Student: The target is a cyclophilin TM1367-like domain-containing protein: MGKSIRIVSKGVVVEGRLNDSKTASEIEKLIPLVGRARTWGDEIYFPIPLDREIENGKETVEKGDIGYWPPGRALCLFFGPTPISAPGEIRPAGPVSVVGEMSGDLSALKNVKDGDEVKVEFAD

The starting minibinder is: QEEEEEEEEELSEEELEDLLEDIAMPLVMAARLFELLVEYFRSGEFGDSEMVRRIFEAMRQQLRKAMELYREYIRKAREAQ

Predicted starting complex, target first:
């Protein structure tokens, strides 16, 4: 039901899919998104032009989750532990709205560096 | 023969906003991590737990990042003069 997307940064391409949440529907309207990557452990995040309150907030997420973090107005890409994750968990700095998931080889996202351009576009 | 210094044009409004957002993001991260630390202490768990140390270090990293971006912003502003 949700839209297929791709996340592109410096030759890294990752497939994803938005879910049916209200936050995801608002993000869909903003695609294509372009930002400058911020890395935080095995998380990439960047601000997007959306100001929305938390929706079904998650204190921990799963590998591959795409989140929206209201304090930073940021789209978040989780592909492994953050600096505050305990072993076996992926913990954002605060609750996130899960808006979708990525699939495929997520390890390629480890090659994205702070400041690299990140694009989110519809997959076709 | 040329002693005159050419005045540099200032950053566009969009460029200034982008630079300020770049500085603000790590500060927002640090503020949220601080709130998480306060919640931990209010729970009655004190001392040298590993989670407390991770949060402090993550905050330190974010503050360092914010300061580096601020220094870069100031340097660019000086170059524009």
């Amino acid at each position: 039901m949700g839209k297929s997307i791709r996340i592109v940064s410096k030759g890294v391409v990752v497939e994803g899919r938005l879910n049916d949440s209200k936050t995801a529907s608002e993000i869909e309207k903003l695609i294509p998104l372009v930002g400058r990557a911020r890395t935080w452990g095995d998380e990439i995040y960047f601000p997007i032009p959306l100001d929305r309150e938390i929706e079904n907030g998650k204190e921990t997420v799963e590998k591959g989750d795409i989140g929206y973090w209201p304090p930073g107005r940021a789209l978040c890409l989780f592909f492994g532990p953050t600096p505050i994750s305990a072993p076996g968990e992926i913990r954002p700095a605060g609750p996130v709205s899960v808006v979708g998931e990525m699939s495929g080889d997520l390890s390629a996202l480890k090659n994205v560096k702070d400041g690299d351009e990140v694009k989110v576009e519809f997959a076709d | 023969q040329e002693e005159e210094e050419e005045e540099e044009e200032e950053l566009s409004e969009e460029e200034l906003e982008d630079l300020l957002e770049d500085i603000a993001m790590p500060l927002v991260m640090a503020a949220r991590l601080f709130e998480l630390l306060v919640e931990y202490f209010r729970s009655g768990e004190f001392g040298d737990s590993e989670m407390v140390r991770r949060i402090f270090e993550a905050m330190r990293q974010q503050l360092r990042k914010a300061m580096e971006l601020y220094r870069e912003y100031i340097r660019k502003a000086r170059e524009a003069q």

Tutor: All the structures here are predicted, and every verdict on binding is computed from them rather than measured.

Student: What does R54Y do? The binder's R54, in helix 2, rests against the target's I84 and hydrogen-bonds to the backbone of S85.

Tutor: Predicted binding is far weaker, and the model finds no reliable placement for the binder. A rigid ring probably cannot mimic arginine's flexible reach along this target loop.

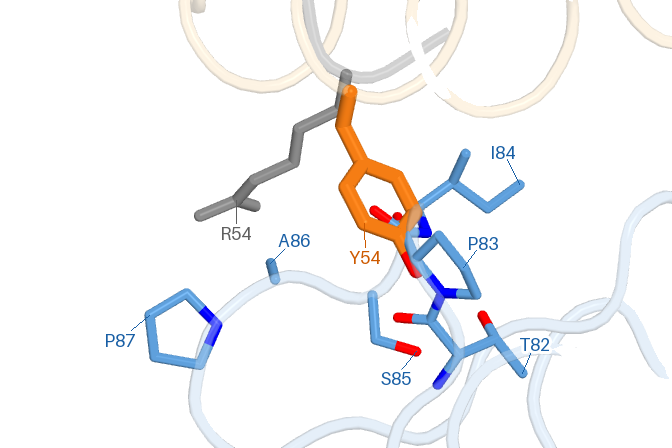
R54Y, overlaid on the earlier pose near the target's I84 and S85, with the old side chain gray, the new one orange and target residues blue. In every panel, a dashed line is a polar contact in that particular model; the text goes by what most predictions agree on, which may be fewer bonds.

Student: And R54I, at the same spot?

Tutor: That mutant is less likely to bind, by the model, and its pose is also uncertain. Isoleucine is hydrophobic enough for I84, but arginine's length and polar tip may matter too.

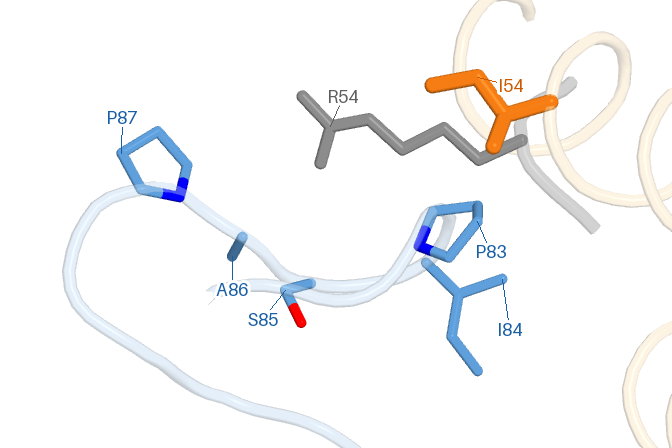
R54I beside target residues P83 to P87.

Student: What about L36Q? This helix 1 leucine only grazes the target's I84 and A93.

Tutor: It is computed to be favorable and becomes the current lead. Q36 hydrogen-bonds to the backbone of A93. A polar side chain probably suits this exposed backbone better than a leucine with little to pack against.

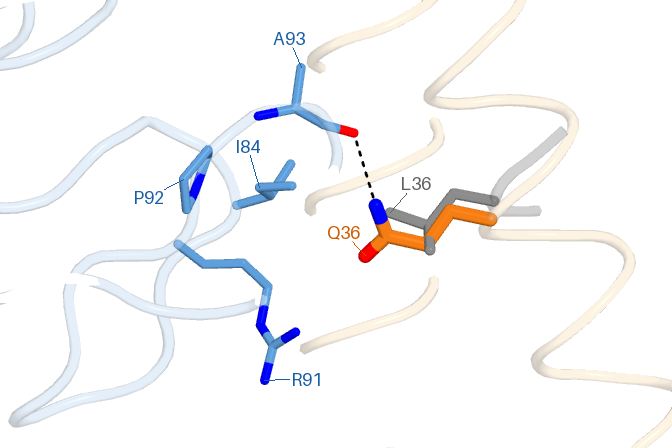
L36Q near the target's I84, P92 and A93.

Student: Then L33V? The binder's L33 sits against the target's W40, I84 and A93.

Tutor: Predicted binding is weaker. Valine keeps W40 and A93 but loses I84, so it seems too short to fill this hydrophobic patch. Elsewhere, Q36 gains a hydrogen bond to the target's P92 backbone, while D22 loses its salt bridge to the target's R36.

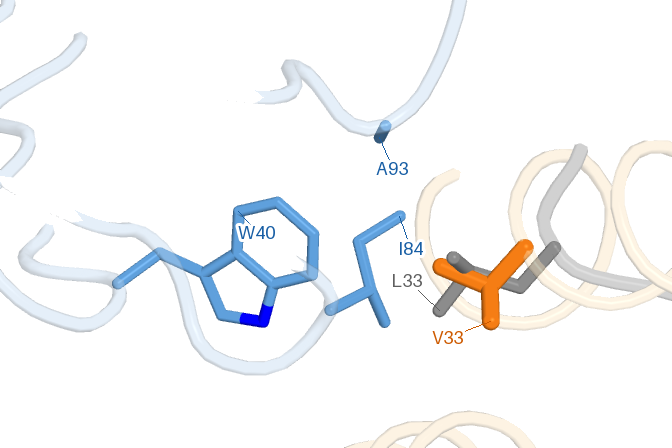
L33V with the target's W40, I84 and A93.

Student: How does R54Y/A58L/K65R fare? In the current lead, R54 lies along the target's I84, S85 and A86. A58 brushes W40, P83 and I84, and K65 brushes T39 and D114.

Tutor: It is much less likely to bind, by the model, with no dependable pose. R54Y was very unfavorable alone and could account for this, so we learn little about the other two.

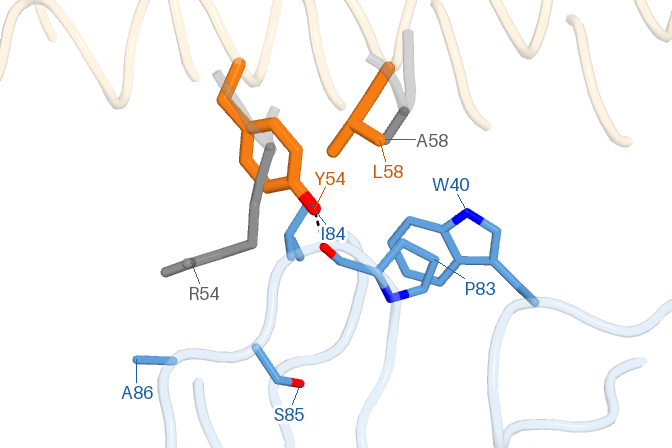
R54Y and A58L near the target's W40 and P83 to A86.

Student: And M29E/R32K/A58L? Besides A58, this changes M29, which nestles against the target's W40, Y45 and W69, and R32, which leans on W69 and P71.

Tutor: The combination is computed to be strongly unfavorable, and again the binder has no trustworthy placement. Burying glutamate's charge among aromatic rings is a plausible cause, though no substitution is isolated.

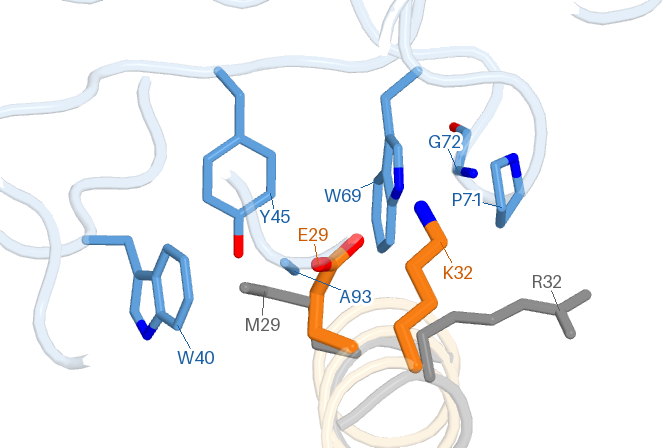
M29E and R32K, overlaid on the earlier pose by the target's W40, Y45, W69 and P71.

Student: What about Q36W, replacing the glutamine that bonds to the target's A93 backbone?

Tutor: Predicted binding weakens. The tryptophan makes no lasting contact with the target, and the binder's R54 loses its packing against I84. There seems to be no pocket here for a large ring.

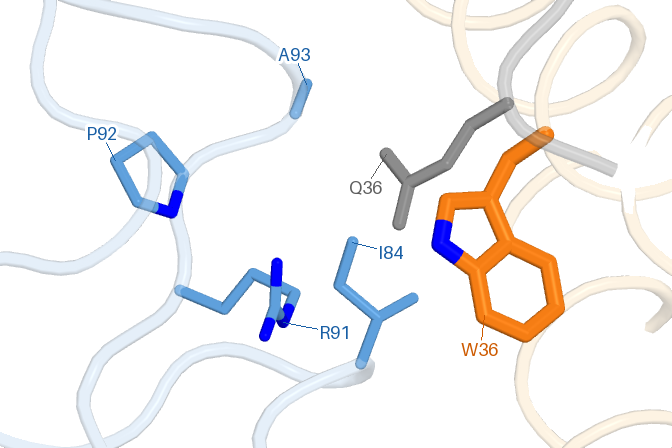
Q36W near the target's I84, R91, P92 and A93.

Student: Next, E17R/V28I/R32M? E17 has no persistent contact, while V28 and R32 both lie against the target's W69 and P71.

Tutor: This mutant is more likely to bind, by the model, and all three substitutions enter the current lead. R17 stays clear of the target, and I28 and M32 keep the same partners. A slightly larger hydrophobic side chain and an uncharged one may cover the tryptophan and proline better, but the credit cannot be divided.

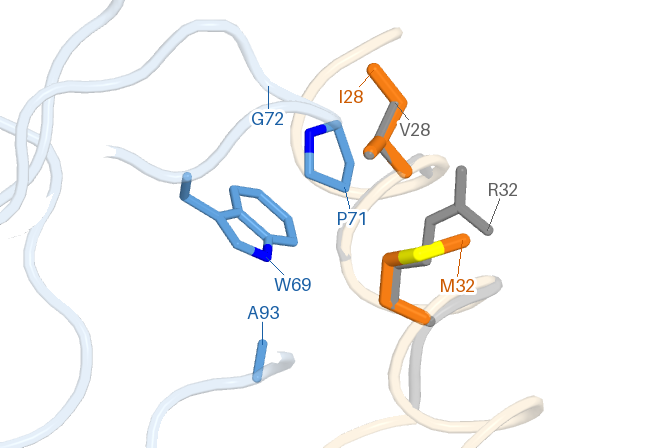
V28I and R32M by the target's W69 and P71.

Student: What happens with D22Q/A58L/K65R? D22 forms salt bridges with the target's R36 and R38, A58 skims W40 and I84, and K65 pairs with D114.

Tutor: Predicted binding is much weaker. Q22 loses both bridges and only grazes R38. L58 presses on P83, and R65 keeps D114 but approaches the like-charged R38. The binder's I28 and M29 gain contacts with G72 and Y45, while M25 loses R38 and L33 loses I84 and A93. Both the missing negative charge and crowding by L58 are plausible causes.

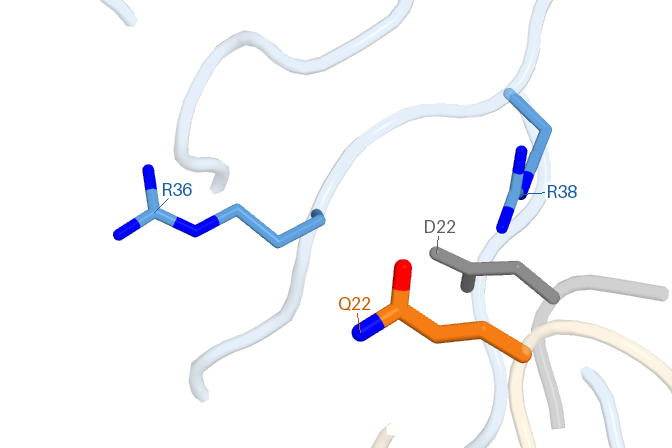
D22Q beside the target's R36 and R38.

Student: And Q1N, at the binder's tip, where there is no regular target contact?

Tutor: Predicted binding is essentially unchanged, and the current lead stays. Asparagine also stays off the target, so a neutral result makes sense.

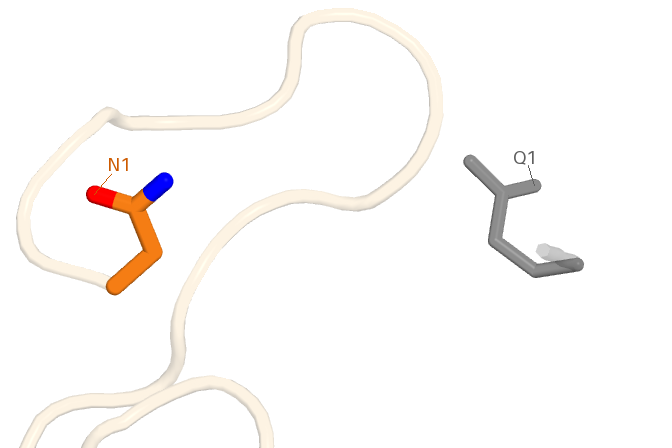
Q1N, with the old binder overlaid on the new pose and no target residue close enough to draw.

Student: How about M51F? This helix 2 methionine has no consistent partner on the target.

Tutor: By the model, it is about as likely to bind, so it is not kept. F51 brushes the target's R91, and R54 gains a hydrogen bond to the I84 backbone, with no evident net benefit.

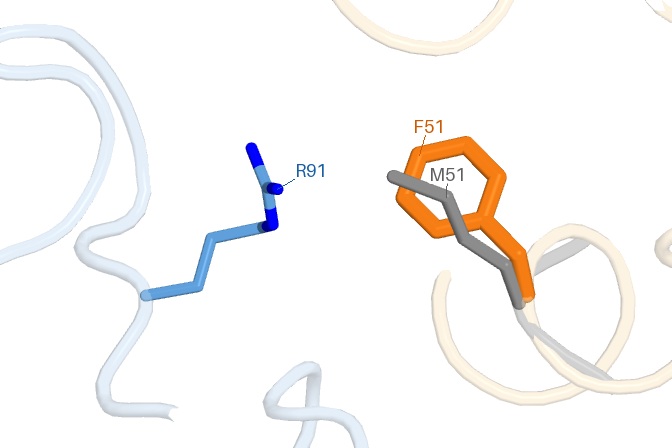
M51F near the target's R91.

Student: What of P26A? The proline sits within helix 1 and makes no sustained target contact.

Tutor: Predicted binding is stronger, making this the current lead. A26 makes no steady contact either, but the binder's D18 and E21 gain salt bridges to the target's R36, and D18 adds a backbone hydrogen bond to it. Proline disrupts helices, so alanine may let this stretch settle with its acidic residues better placed.

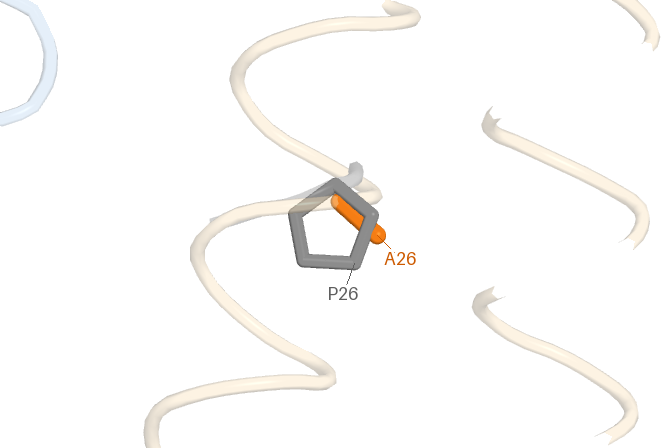
P26A, with no target residue near enough to show.

Student: And Q1N/S12V/M51F? Q1 and S12 are off the interface, while M51 now rests on the target's R91.

Tutor: The computed effect is neutral, and none is carried forward. N1 and V12 remain out of contact, and F51 touches R91 only lightly, suggesting that this contact contributes little.

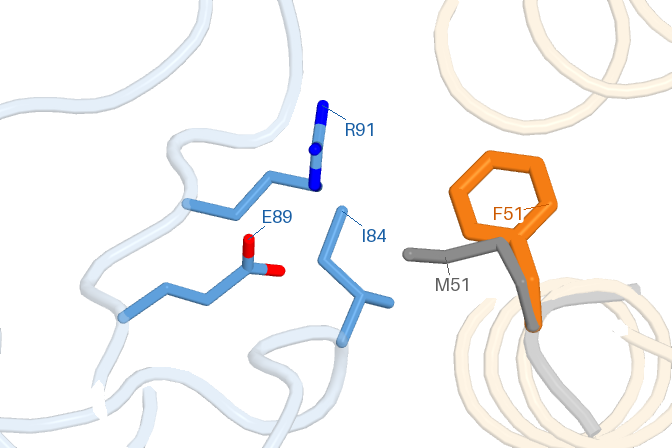
M51F with the target's I84, E89 and R91.

Student: What does R71E do? The binder's R71, in helix 2, has no stable contact with the target.

Tutor: Predicted binding stays about level, so the current lead holds. E71 is likewise out of contact, which probably makes its charge unimportant. The binder's L33 loses contact with A93, without apparent cost.

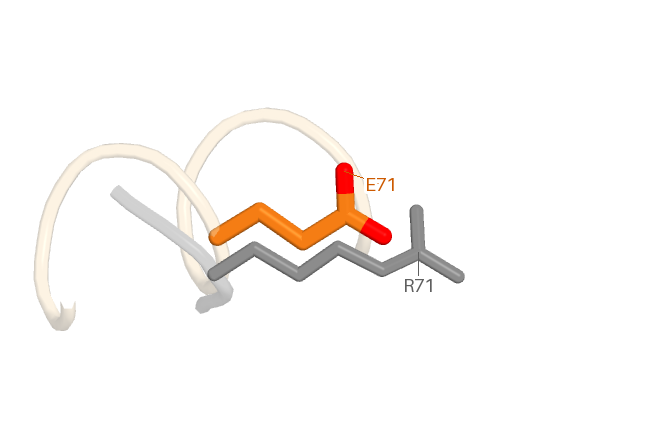
R71E, with no target residue within drawing range.

Student: And K65R alone, where the lysine forms a salt bridge with the target's D114?

Tutor: It is computed to be neutral and is not adopted. Arginine keeps the bridge, so either positive side chain seems to serve. That points to the accompanying substitutions as the likelier trouble in the earlier combinations.

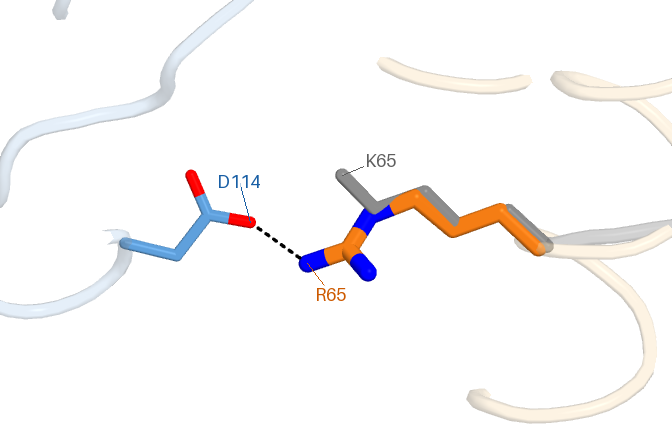
K65R beside the target's D114.

Student: What about Q36E, changing the side chain that hydrogen-bonds to the target's A93 backbone?

Tutor: Predicted binding is much the same, and glutamine stays. E36 lacks that bond and only skims A93, G94 and P95. So the bond alone probably does not explain glutamine's advantage over leucine; a polar side chain of this size may be enough.

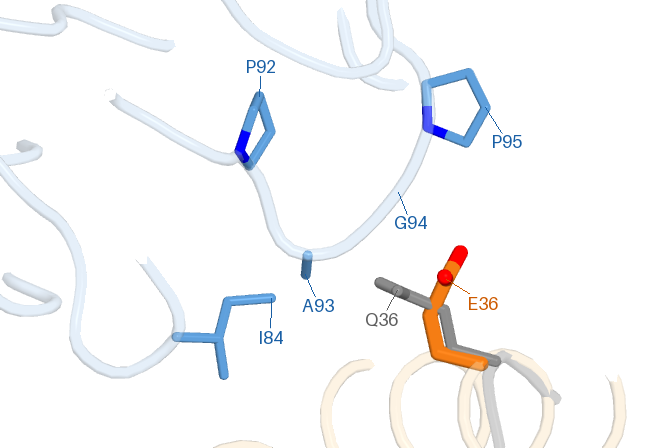
Q36E near target residues P92 to P95.

Student: Which design comes out best overall?

Tutor: The one carrying E17R/P26A/V28I/R32M/L36Q. Its interface is confidently modelled, and its predicted binding is far stronger than the starting design's. Its sequence is: QEEEEEEEEELSEEELRDLLEDIAMALIMAAMLFEQLVEYFRSGEFGDSEMVRRIFEAMRQQLRKAMELYREYIRKAREAQ

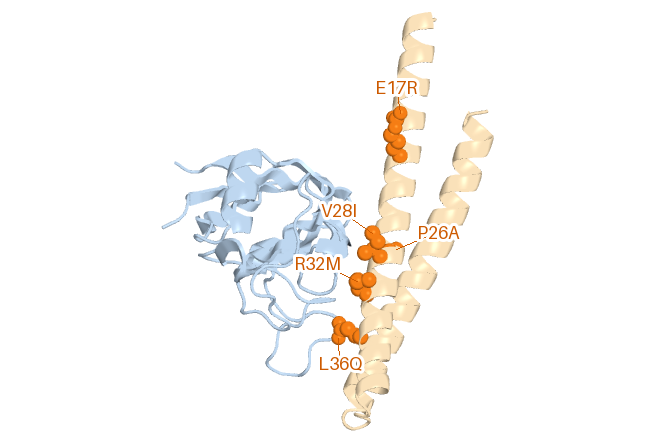
The final complex, with the target pale blue, the binder pale orange and side chains that differ from the start as orange spheres.

Student: So what does this target want from a binder?

Tutor: The predictions favor a proline-free helix 1 with a hydrophobic face. The binder's M25, I28, M29, M32 and L33 cover the target's W40, Y45, P47, W69, P71 and A93, with L33 long enough to reach I84. At one end, acidic D18, E21 and D22 meet the target's R36, and D22 also pairs with R38. At the other, position 36 does best with glutamine or glutamate. On helix 2, the model favors arginine at 54, alongside I55 against the target's I84, and accepts lysine or arginine at 65 opposite D114.

The predictions argue against tyrosine or isoleucine at 54, valine at 33, and leucine or tryptophan at 36. A charge at 29, loss of the charge at 22 and leucine at 58 are also suspect, although each appears only in combinations.